# Designing a minibinder for interleukin-1

A protein surface built from beta strands poses a double chemical problem. Its exposed backbone needs hydrogen-bond partners in the proper geometry, while the greasy and aromatic side chains nearby need covering without stranding their polar neighbors. Here that surface belongs to interleukin-1 from Chinchilla lanigera, and its partner is a 76-residue minibinder. All structures, and all verdicts on whether a mutation helps binding, are computed rather than measured.

Target sequence: MVWVLSGNVLITFPSSSNVEPVTLAIIACRHTEHCDEEKGNLIYLGIKDKNLSLFCTEIYGKPTLQLKEINIMNLYWENTSQKPFLFFHSVEGCTSAFQSVSYPDWFIATSSVPGQPIFLTQERGLTHCTNFYLYPKN

Starting binder: GSRKVKEKLTVKDPQGEEREVTKEVDEEDVDKPMFWEVVPAGGEDDEKNKKRAEEGFMELQYMLALRKLRRQKYQQ

Modelled complex:
């Protein structure tokens, strides 16, 4: 299972030669307003070679993961931190987890069902879908 | 990067033990994004994926610690 960009949505999809997985781009936020050492590193998330960044917003009262057409380096250089685009990056064993800064206790999650969107959840530990291996890509 | 410096950092290994790691690193790394392949844990290949992650764990921890250290210097 890898992350694939389909239209303006990130989905979970089986790896194959016909599938172009995204490369996740991560950069630390320069501002300290929302730092929390217990929750991890304060970061922005984007998609390499696309002008797309991940952010969290409420849709019908529910925290929801979305993509916006903006480069993470534009967010990085802003004079103030852009809270809806911020995540805490924590290390759990040999995996990483990503918690929304705007919505405490909501984590980026992947469905086990192919073709389903990447999403936010409060329910950790029912599946291992909130934990990700990250491998350097350079 | 045009300039390289040696940085010694203390990082944790996969078992949680602290280790010192020294690397030659680019001074400009703090203002550059890191790029990652992302694989969900707990799938059919989890044992293989975990072993791969353990083999690269100290490098990941070093890169995170380096960026945190250099960000703090920017704010001073």
């Amino acid at each position: 299972m890898v992350w694939v960009l389909s239209g303006n949505v990130l989905i979970t999809f089986p790896s194959s030669s016909n599938v172009e997985p995204v490369t996740l781009a991560i950069i630390a936020c320069r501002h300290t307003e929302h730092c929390d050492e217990e929750k991890g590193n304060l970061i922005y998330l984007g998609i390499k070679d696309k002008n797309l960044s991940l952010f969290c917003t409420e849709i019908y009262g529910k925290p929801t993961l979305q993509l916006k057409e903006i480069n993470i380096m534009n967010l990085y250089w802003e004079n103030t931190s852009q809270k809806p685009f911020l995540f805490f990056h924590s290390v759990e064993g040999c995996t990483s987890a990503f918690q929304s800064v705007s919505y405490p206790d909501w984590f980026i999650a992947t469905s086990s069902v192919p073709g389903q969107p990447i999403f936010l959840t409060q329910e950790r530990g029912l599946t291992h879908c909130t934990n990700f291996y990250l491998y350097p890509k350079n | 990067g045009s300039r390289k410096v040696k940085e010694k950092l203390t990082v944790k290994d996969p078992q949680g033990e602290e280790r010192e790691v020294t690397k030659e690193v680019d001074e400009e790394d703090v203002d550059k994004p890191m790029f990652w392949e992302v694989v969900p844990a707990g799938g059919e290949d989890d044992e293989k994926n975990k072993k791969r992650a353990e083999e690269g764990f100290m490098e990941l921890q070093y890169m995170l610690a380096l960026r945190k250290l250099r960000r703090q210097k920017y704010q001073q």

In the starting model, the binder's third strand, M34 to P40, pairs with the target backbone at L24, I26, Y133, Y135 and K137. The preceding loop meets target Y76 and W77, and the following helix runs past target Y133, C94 and V91. Each step mutates the working design, the best binder so far. Mutated residues always belong to the binder, and the residues they touch belong to the target.

Step 1. What do V39P and F57M do? Strand residue V39 pairs with the backbone of target Y133, while helix residue F57 rests against V91 and C94. Result: the ranking is about the same, and the working design stays. P39 keeps contact with Y135 but, lacking an amide hydrogen, loses the backbone bond. M57 reaches V91, T95 and S96, possibly compensating.

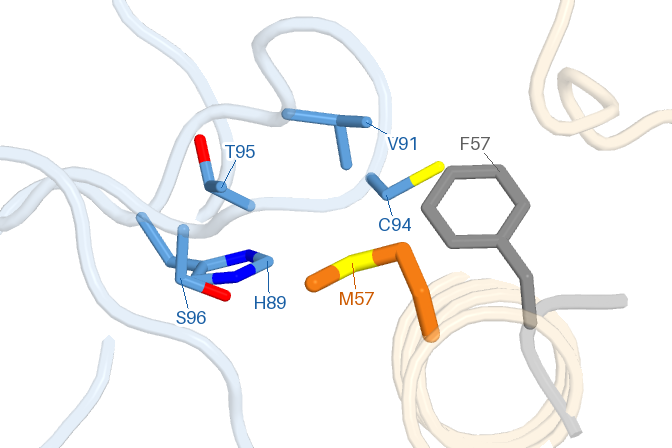
F57M near target V91, C94, T95 and S96, with the old binder overlaid on the new pose, the old side chain gray, the new one orange and target residues blue. Throughout, dashed lines are the polar contacts of just the one model drawn; the text follows the consensus of the predictions, so the two can differ.

Step 2. How does V38P fare with R67Q? In the strand, V38 nestles among target W3, L24, F132 and L134; in the helix, R67 has no steady partner. Result: the pair ranks better and becomes the working design. P38 retains only W3 and L24, but Q67 lies against A28 and hydrogen-bonds to its backbone. That new attachment may outweigh the lost packing, though neither mutation is tested alone.

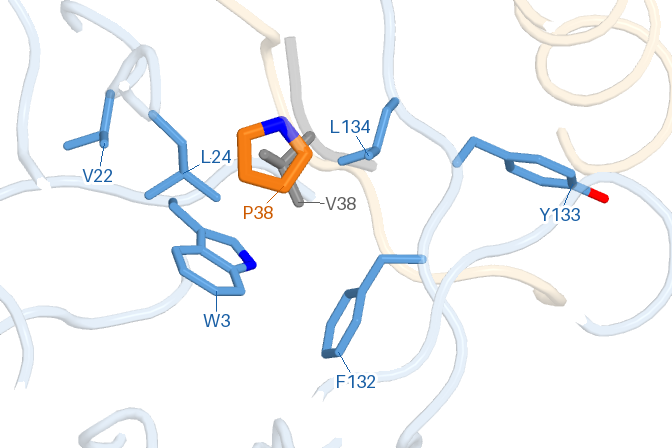
V38P beside target W3, L24, F132 and L134.

Step 3. What follows from the loop mutations A41V and Q75H? A41 pairs with target N131 and touches Y133, while Q75 bonds to the R30 backbone and touches T32. Result: little changes in rank, so neither is kept. V41 adds contact with T95 and F132, whereas H75 only grazes R30. A gain in one loop may cancel a loss in the other.

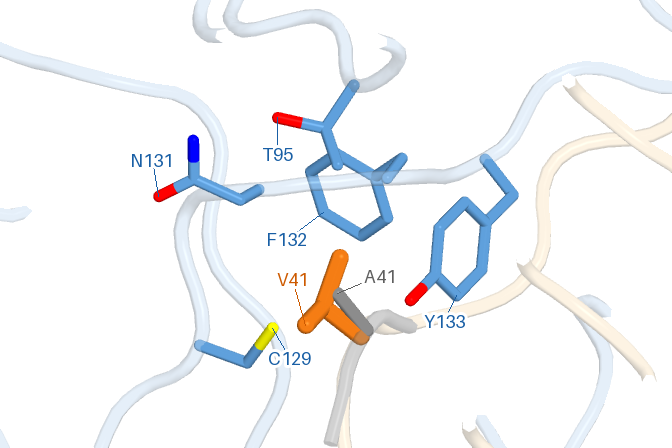
A41V with target T95, N131, F132 and Y133.

Step 4. What about E37P with K68R? Binder E37, in the strand, pairs with target Y135 and forms a salt bridge to K137. Helix residue K68 forms another to the target's own E37. Result: this version ranks worse and is dropped. P37 preserves the backbone bond and R68 hydrogen-bonds to N41, but both salt bridges disappear, a plausible source of the decline.

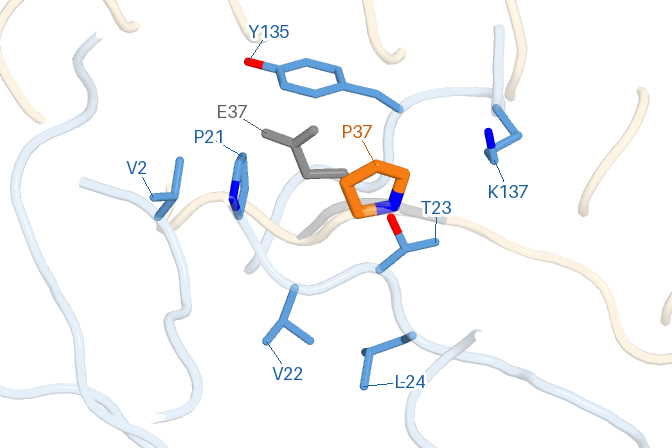
E37P near target P21, T23, Y135 and K137.

Step 5. How does the helix take G56I and K68Q? G56 just brushes target P136, and K68 pairs its charge with target E37. Result: it ranks worse, leaving the working design unchanged. I56 settles against Y135 and P136, while Q68 finds no lasting partner. Losing the lysine is common to this step and the previous one, which suggests that its salt bridge matters.

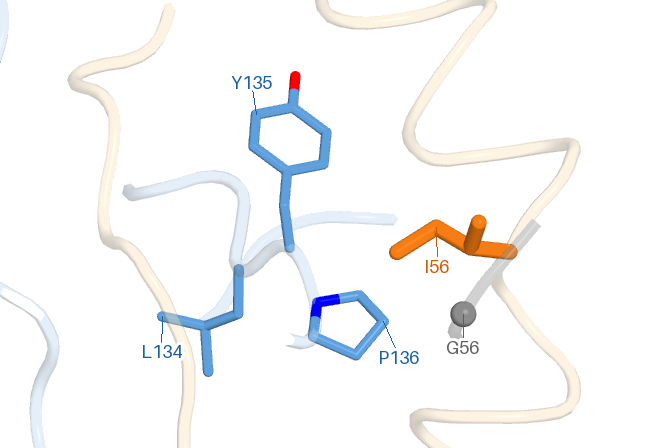
G56I beside target L134, Y135 and P136.

Step 6. Where do A41S and R71L lead? A41 sits against target N131 and Y133. Helix residue R71 lies along R30, H31 and T32 and hydrogen-bonds to C29, N41 and L42. Result: the mutant ranks worse and is set aside. S41 adds a bond to the N131 backbone, while L71 touches only R30. The cost could come from polarity at 41, the lost arginine contacts, or both.

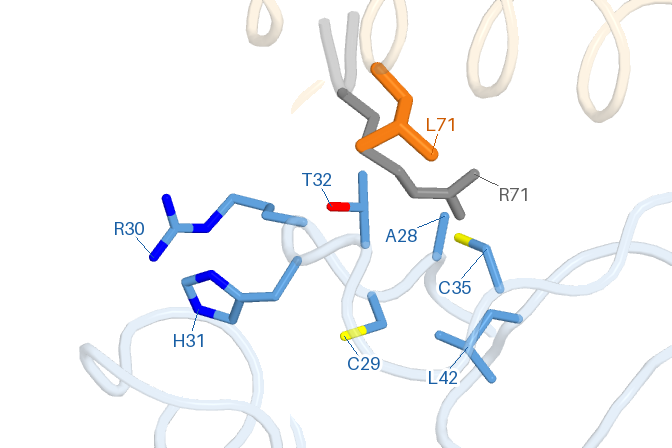
R71L with target C29, R30, H31, T32, C35 and L42.

Step 7. What happens to the strand with F35L and P40G? F35 lies against target A25, K48 and K137, and P40 against M1, T110, C129 and F132. Result: a worse ranking, so both are discarded. L35 keeps its backbone bond to K137 but no longer packs against it, and G40 trades the ring's contacts for a backbone bond to M1. Reduced surface coverage may be responsible.

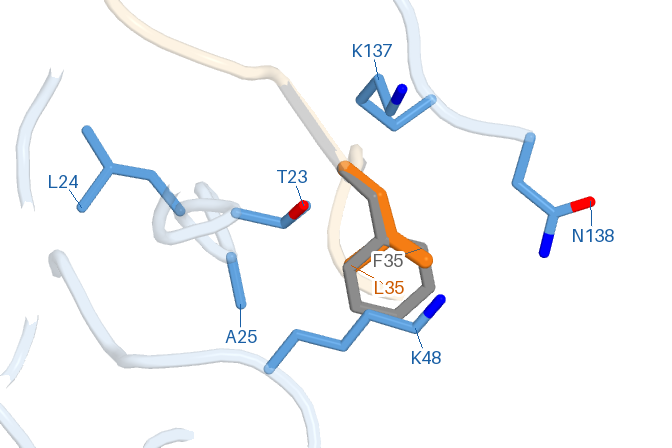
F35L near target A25, K48 and K137.

Step 8. And P40S with N49T? P40 occupies the patch around target M1 and F132, while helix residue N49 touches Y133 and hydrogen-bonds to Y135. Result: these rank worse and are not carried forward. S40 bonds to M1 and T110, and T49 touches both tyrosines without bonding to either. The new polar contacts apparently fail to repay what is lost.

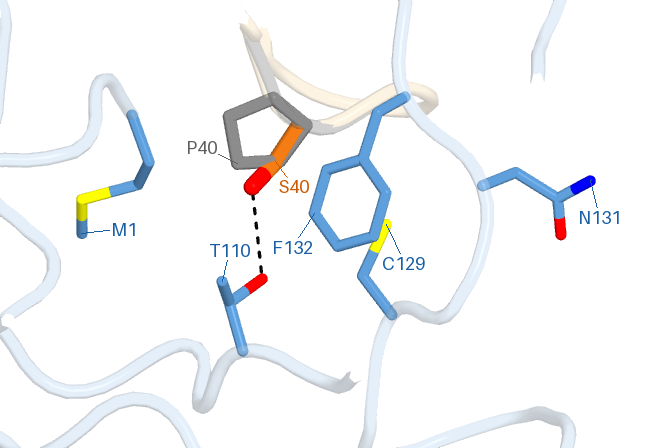
P40S among target M1, T110, C129 and F132.

Step 9. How do the strand neighbors E37R and P38S behave? Binder E37 has its salt bridge to target K137, and P38 touches W3 and L24. Result: they rank about level with the working design, which stays. R37 puts a positive charge near K137, but keeps the Y135 backbone bond and gains a hydrogen bond to T23. S38 touches only W3. This salt bridge therefore seems replaceable.

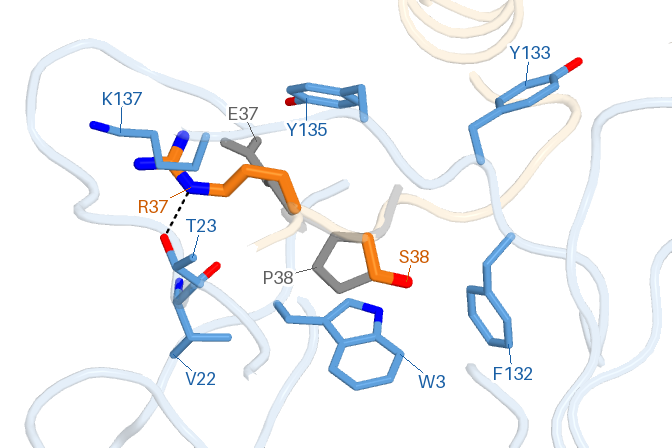
E37R and P38S with target W3, T23, Y135 and K137.

Step 10. What comes of E7Q and Q61V? E7, in the first strand, has no persistent target contact, and helix residue Q61 skims H89 and V91. Result: the design ranks better, and both mutations are adopted. Q7 still has no partner and V61 only grazes V91. Elsewhere, binder P14 meets target C94 and binder K68 meets target N41, but the contacts offer no clear explanation.

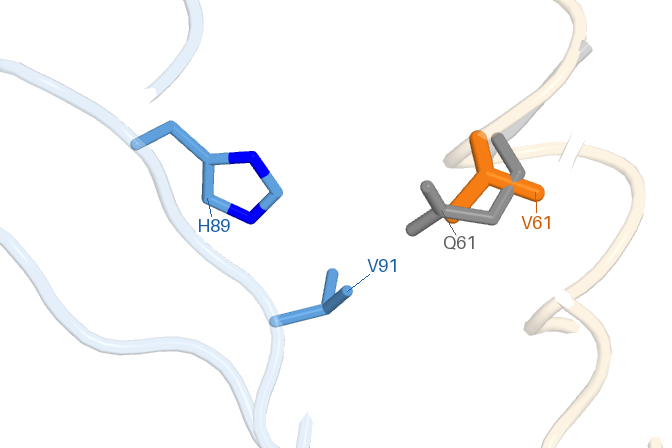
Q61V beside target H89 and V91.

Step 11. What is the effect of D31P and E54D? Loop residue D31 hydrogen-bonds to target Y76 and touches W77, while helix residue E54 leans on C94. Result: the pair ranks far worse and is rejected. P31 still touches both aromatic residues but loses the hydrogen bond, and the shorter D54 scarcely reaches C94. Either loss could matter, as could proline's restriction of the loop.

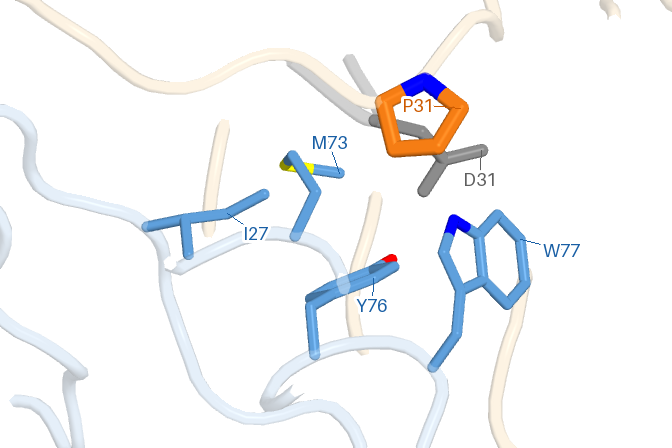
D31P near target M73, Y76 and W77.

Step 12. How do A53S and Q75M compare? A53 faces target Y133 and Y135 from the helix, and Q75 bonds to the R30 backbone. Result: they rank worse, so the working design stands. S53 keeps both tyrosine contacts, while M75 touches T32 without the bond. Since that bond is lost harmlessly in step 3, suspicion falls on placing a hydroxyl against the aromatic rings.

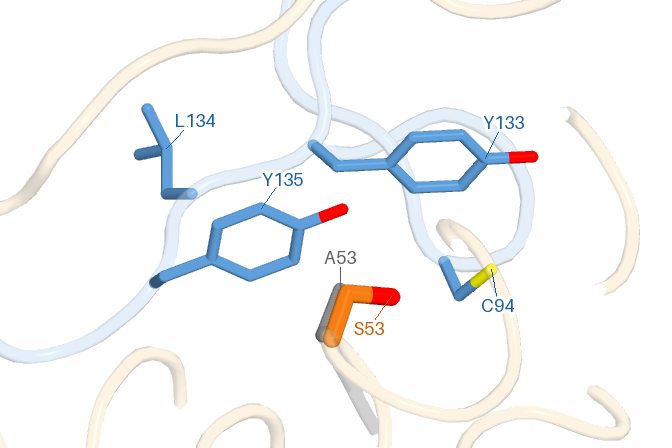
A53S with target C94, Y133 and Y135.

Step 13. What do A41D and Q67L bring? A41 contacts target N131 and Y133, and Q67 bonds to the backbone of A28. Result: the ranking is far worse, and neither is retained. D41 gains a hydrogen bond to Y133, while L67 touches A28 but cannot bond through its side chain. Partly burying a charge and removing a backbone partner are both plausible costs.

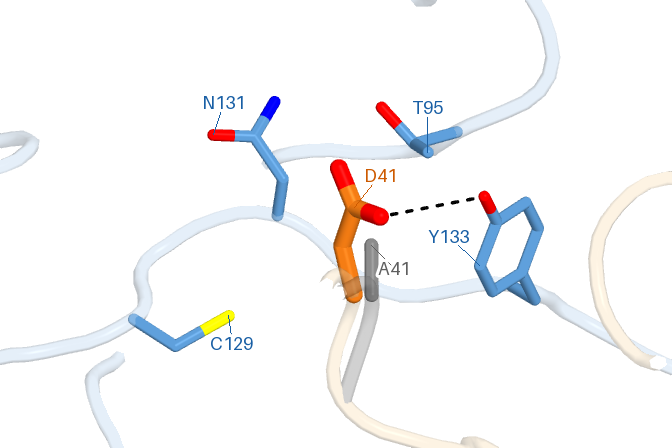
A41D among target T95, C129, N131 and Y133.

Step 14. What if D31E accompanies R71A? D31 bonds to target Y76 and touches W77; R71 spreads across the loop from C29 to C35. Result: the rank is essentially unchanged, and the working design stays. E31 preserves the Y76 bond, while A71 touches only R30. Arginine's broad contacts thus look dispensable, making A41S the likelier problem in step 6.

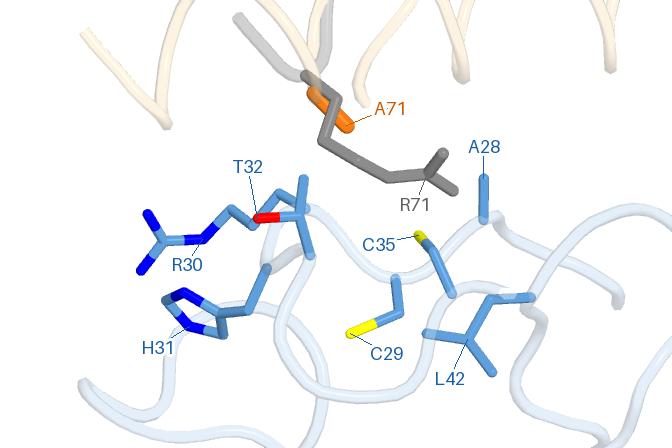
R71A near target C29, R30, H31, T32 and C35.

Step 15. How does P38V fare with L60I? P38 touches target W3 and L24, and helix residue L60 touches L134. Result: this combination ranks better and becomes the working design. The restored valine regains F132 and L134, and I60 adds V91. Fuller hydrophobic packing probably helps, even as the salt bridge from binder E37 to target K137 disappears. The reversal also hints that R67Q drives the gain in step 2.

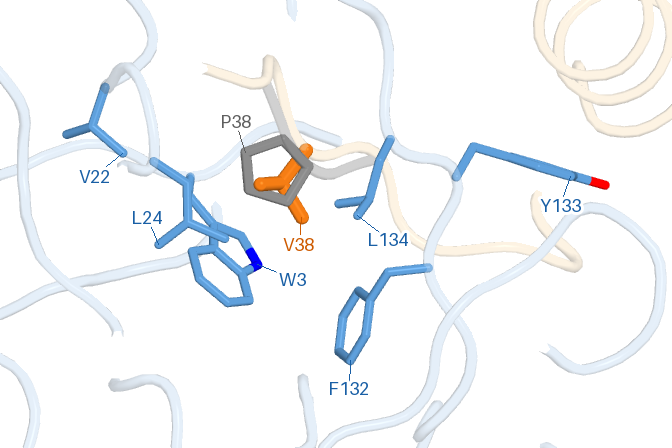
P38V beside target W3, L24, F132 and L134.

Step 16. What do N49Y and R71M do to the helix? N49 touches target Y133 and has a backbone hydrogen bond with Y135, while R71 now forms a salt bridge to target E37. Result: a near tie, with neither mutation kept. Y49 retains that bond and contacts both tyrosines, and M71 rests on R30. Again, the arginine appears optional.

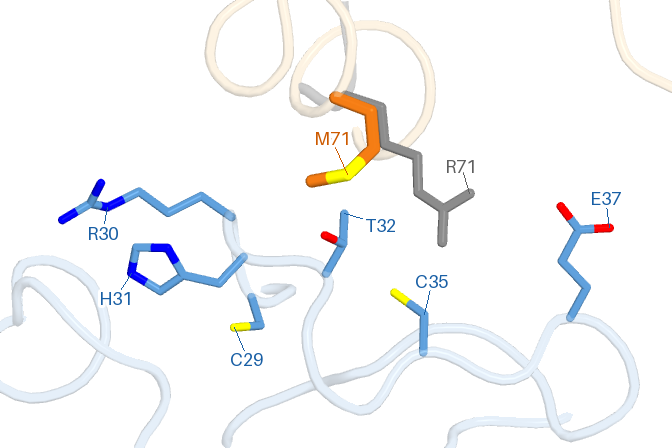
R71M with target R30, H31, T32 and E37.

Step 17. How does the strand respond to E37A and P40V? Binder E37 pairs with and lies against target Y135, while P40 covers M1, T110, C129 and F132. Result: the mutant ranks far worse and is dropped. The pose shifts, with A37 now pairing with L24, V40 pairing with Y133, and binder D31 losing Y76. Replacing proline with a strand-friendly valine may encourage this different alignment, though E37A could contribute.

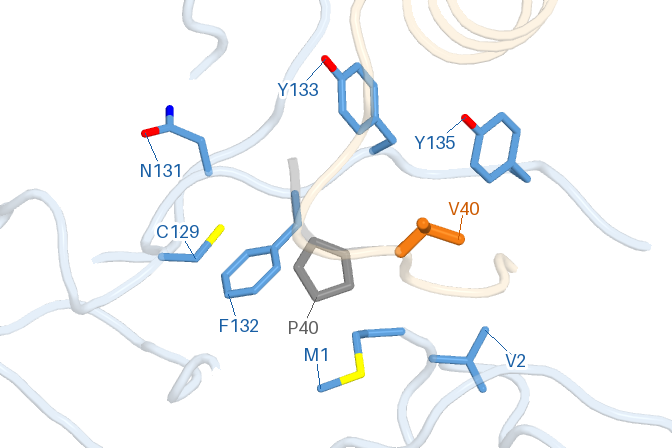
P40V near target M1, F132, Y133 and Y135.

Step 18. What about P33W and R52L? Loop residue P33 touches target M73, and helix residue R52 lies against Y135. Result: these rank far worse and are left behind. W33 contacts A25, N71, I72 and M73, and L52 keeps Y135, but the backbone hydrogen bond between binder V30 and target Y76 vanishes. The bulky ring may distort a loop that proline holds in shape, although the lost charge at 52 could also count.

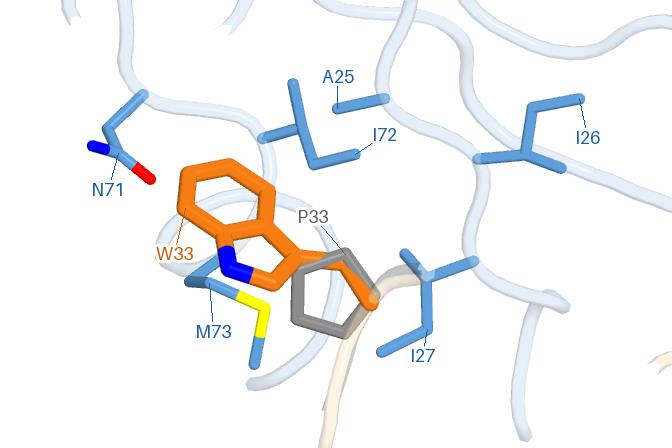
P33W among target A25, N71, I72 and M73.

Step 19. Where do V38M and P40G land? V38 fills the patch of target W3, L24, F132 and L134, and P40 sits by M1 and F132. Result: the rank holds roughly steady, and the working design remains. M38 exchanges F132 for F98, while G40 makes only glancing contacts. Methionine may offset the missing ring, or F35L may be the main liability in step 7.

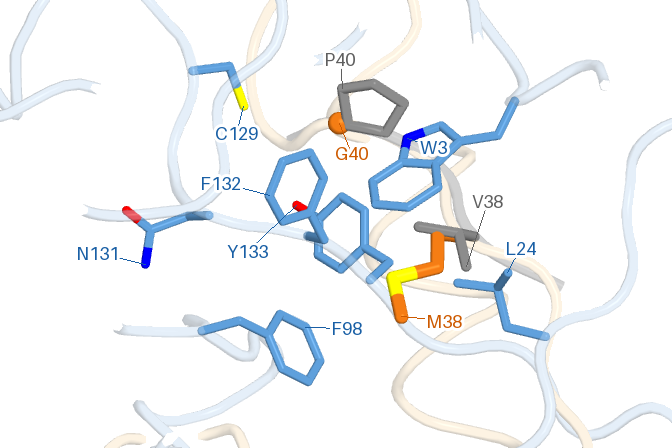
V38M and P40G with target W3, L24, F98, C129 and F132.

The best design overall comes from step 15. It carries E7Q, L60I, Q61V and R67Q, with position 38 back to valine. It ranks far better than the start, and its interface is predicted with confidence.

Final binder: GSRKVKQKLTVKDPQGEEREVTKEVDEEDVDKPMFWEVVPAGGEDDEKNKKRAEEGFMEIVYMLALQKLRRQKYQQ

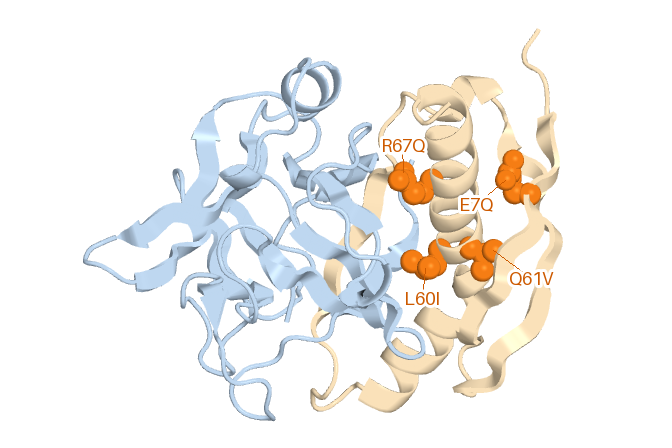
The final complex, with the target pale blue, the binder pale orange and side chains that differ from the start shown as orange spheres.

What does this target want? The predictions favor a binder strand, positions 34 to 40, that keeps its backbone pairing aligned. Aromatic F35 and W36 cover the adjacent surface, although W36 is never varied. Valine at 38 suits the hydrophobic patch around target W3 and L134, with methionine apparently tolerated. Proline is the safest choice at 40, and a negative charge at 37 seems unnecessary.

Around that strand, the models favor small nonpolar residues at binder positions 41 and 53, and isoleucine at 60 against target V91 and L134. Polar groups belong where they have partners: an acidic residue at 31 for target Y76, glutamine at 67 near target A28 and N41, and lysine at 68, which pairs with target E37 in earlier designs, though not in the final model. Binder position 71 is more forgiving.

Because mutations come in pairs, these individual preferences remain inferences. For better predicted binding, avoid serine or aspartate at 41, proline at 31, a bulky ring at 33, and changes that slide the strand out of alignment, even when they add contacts.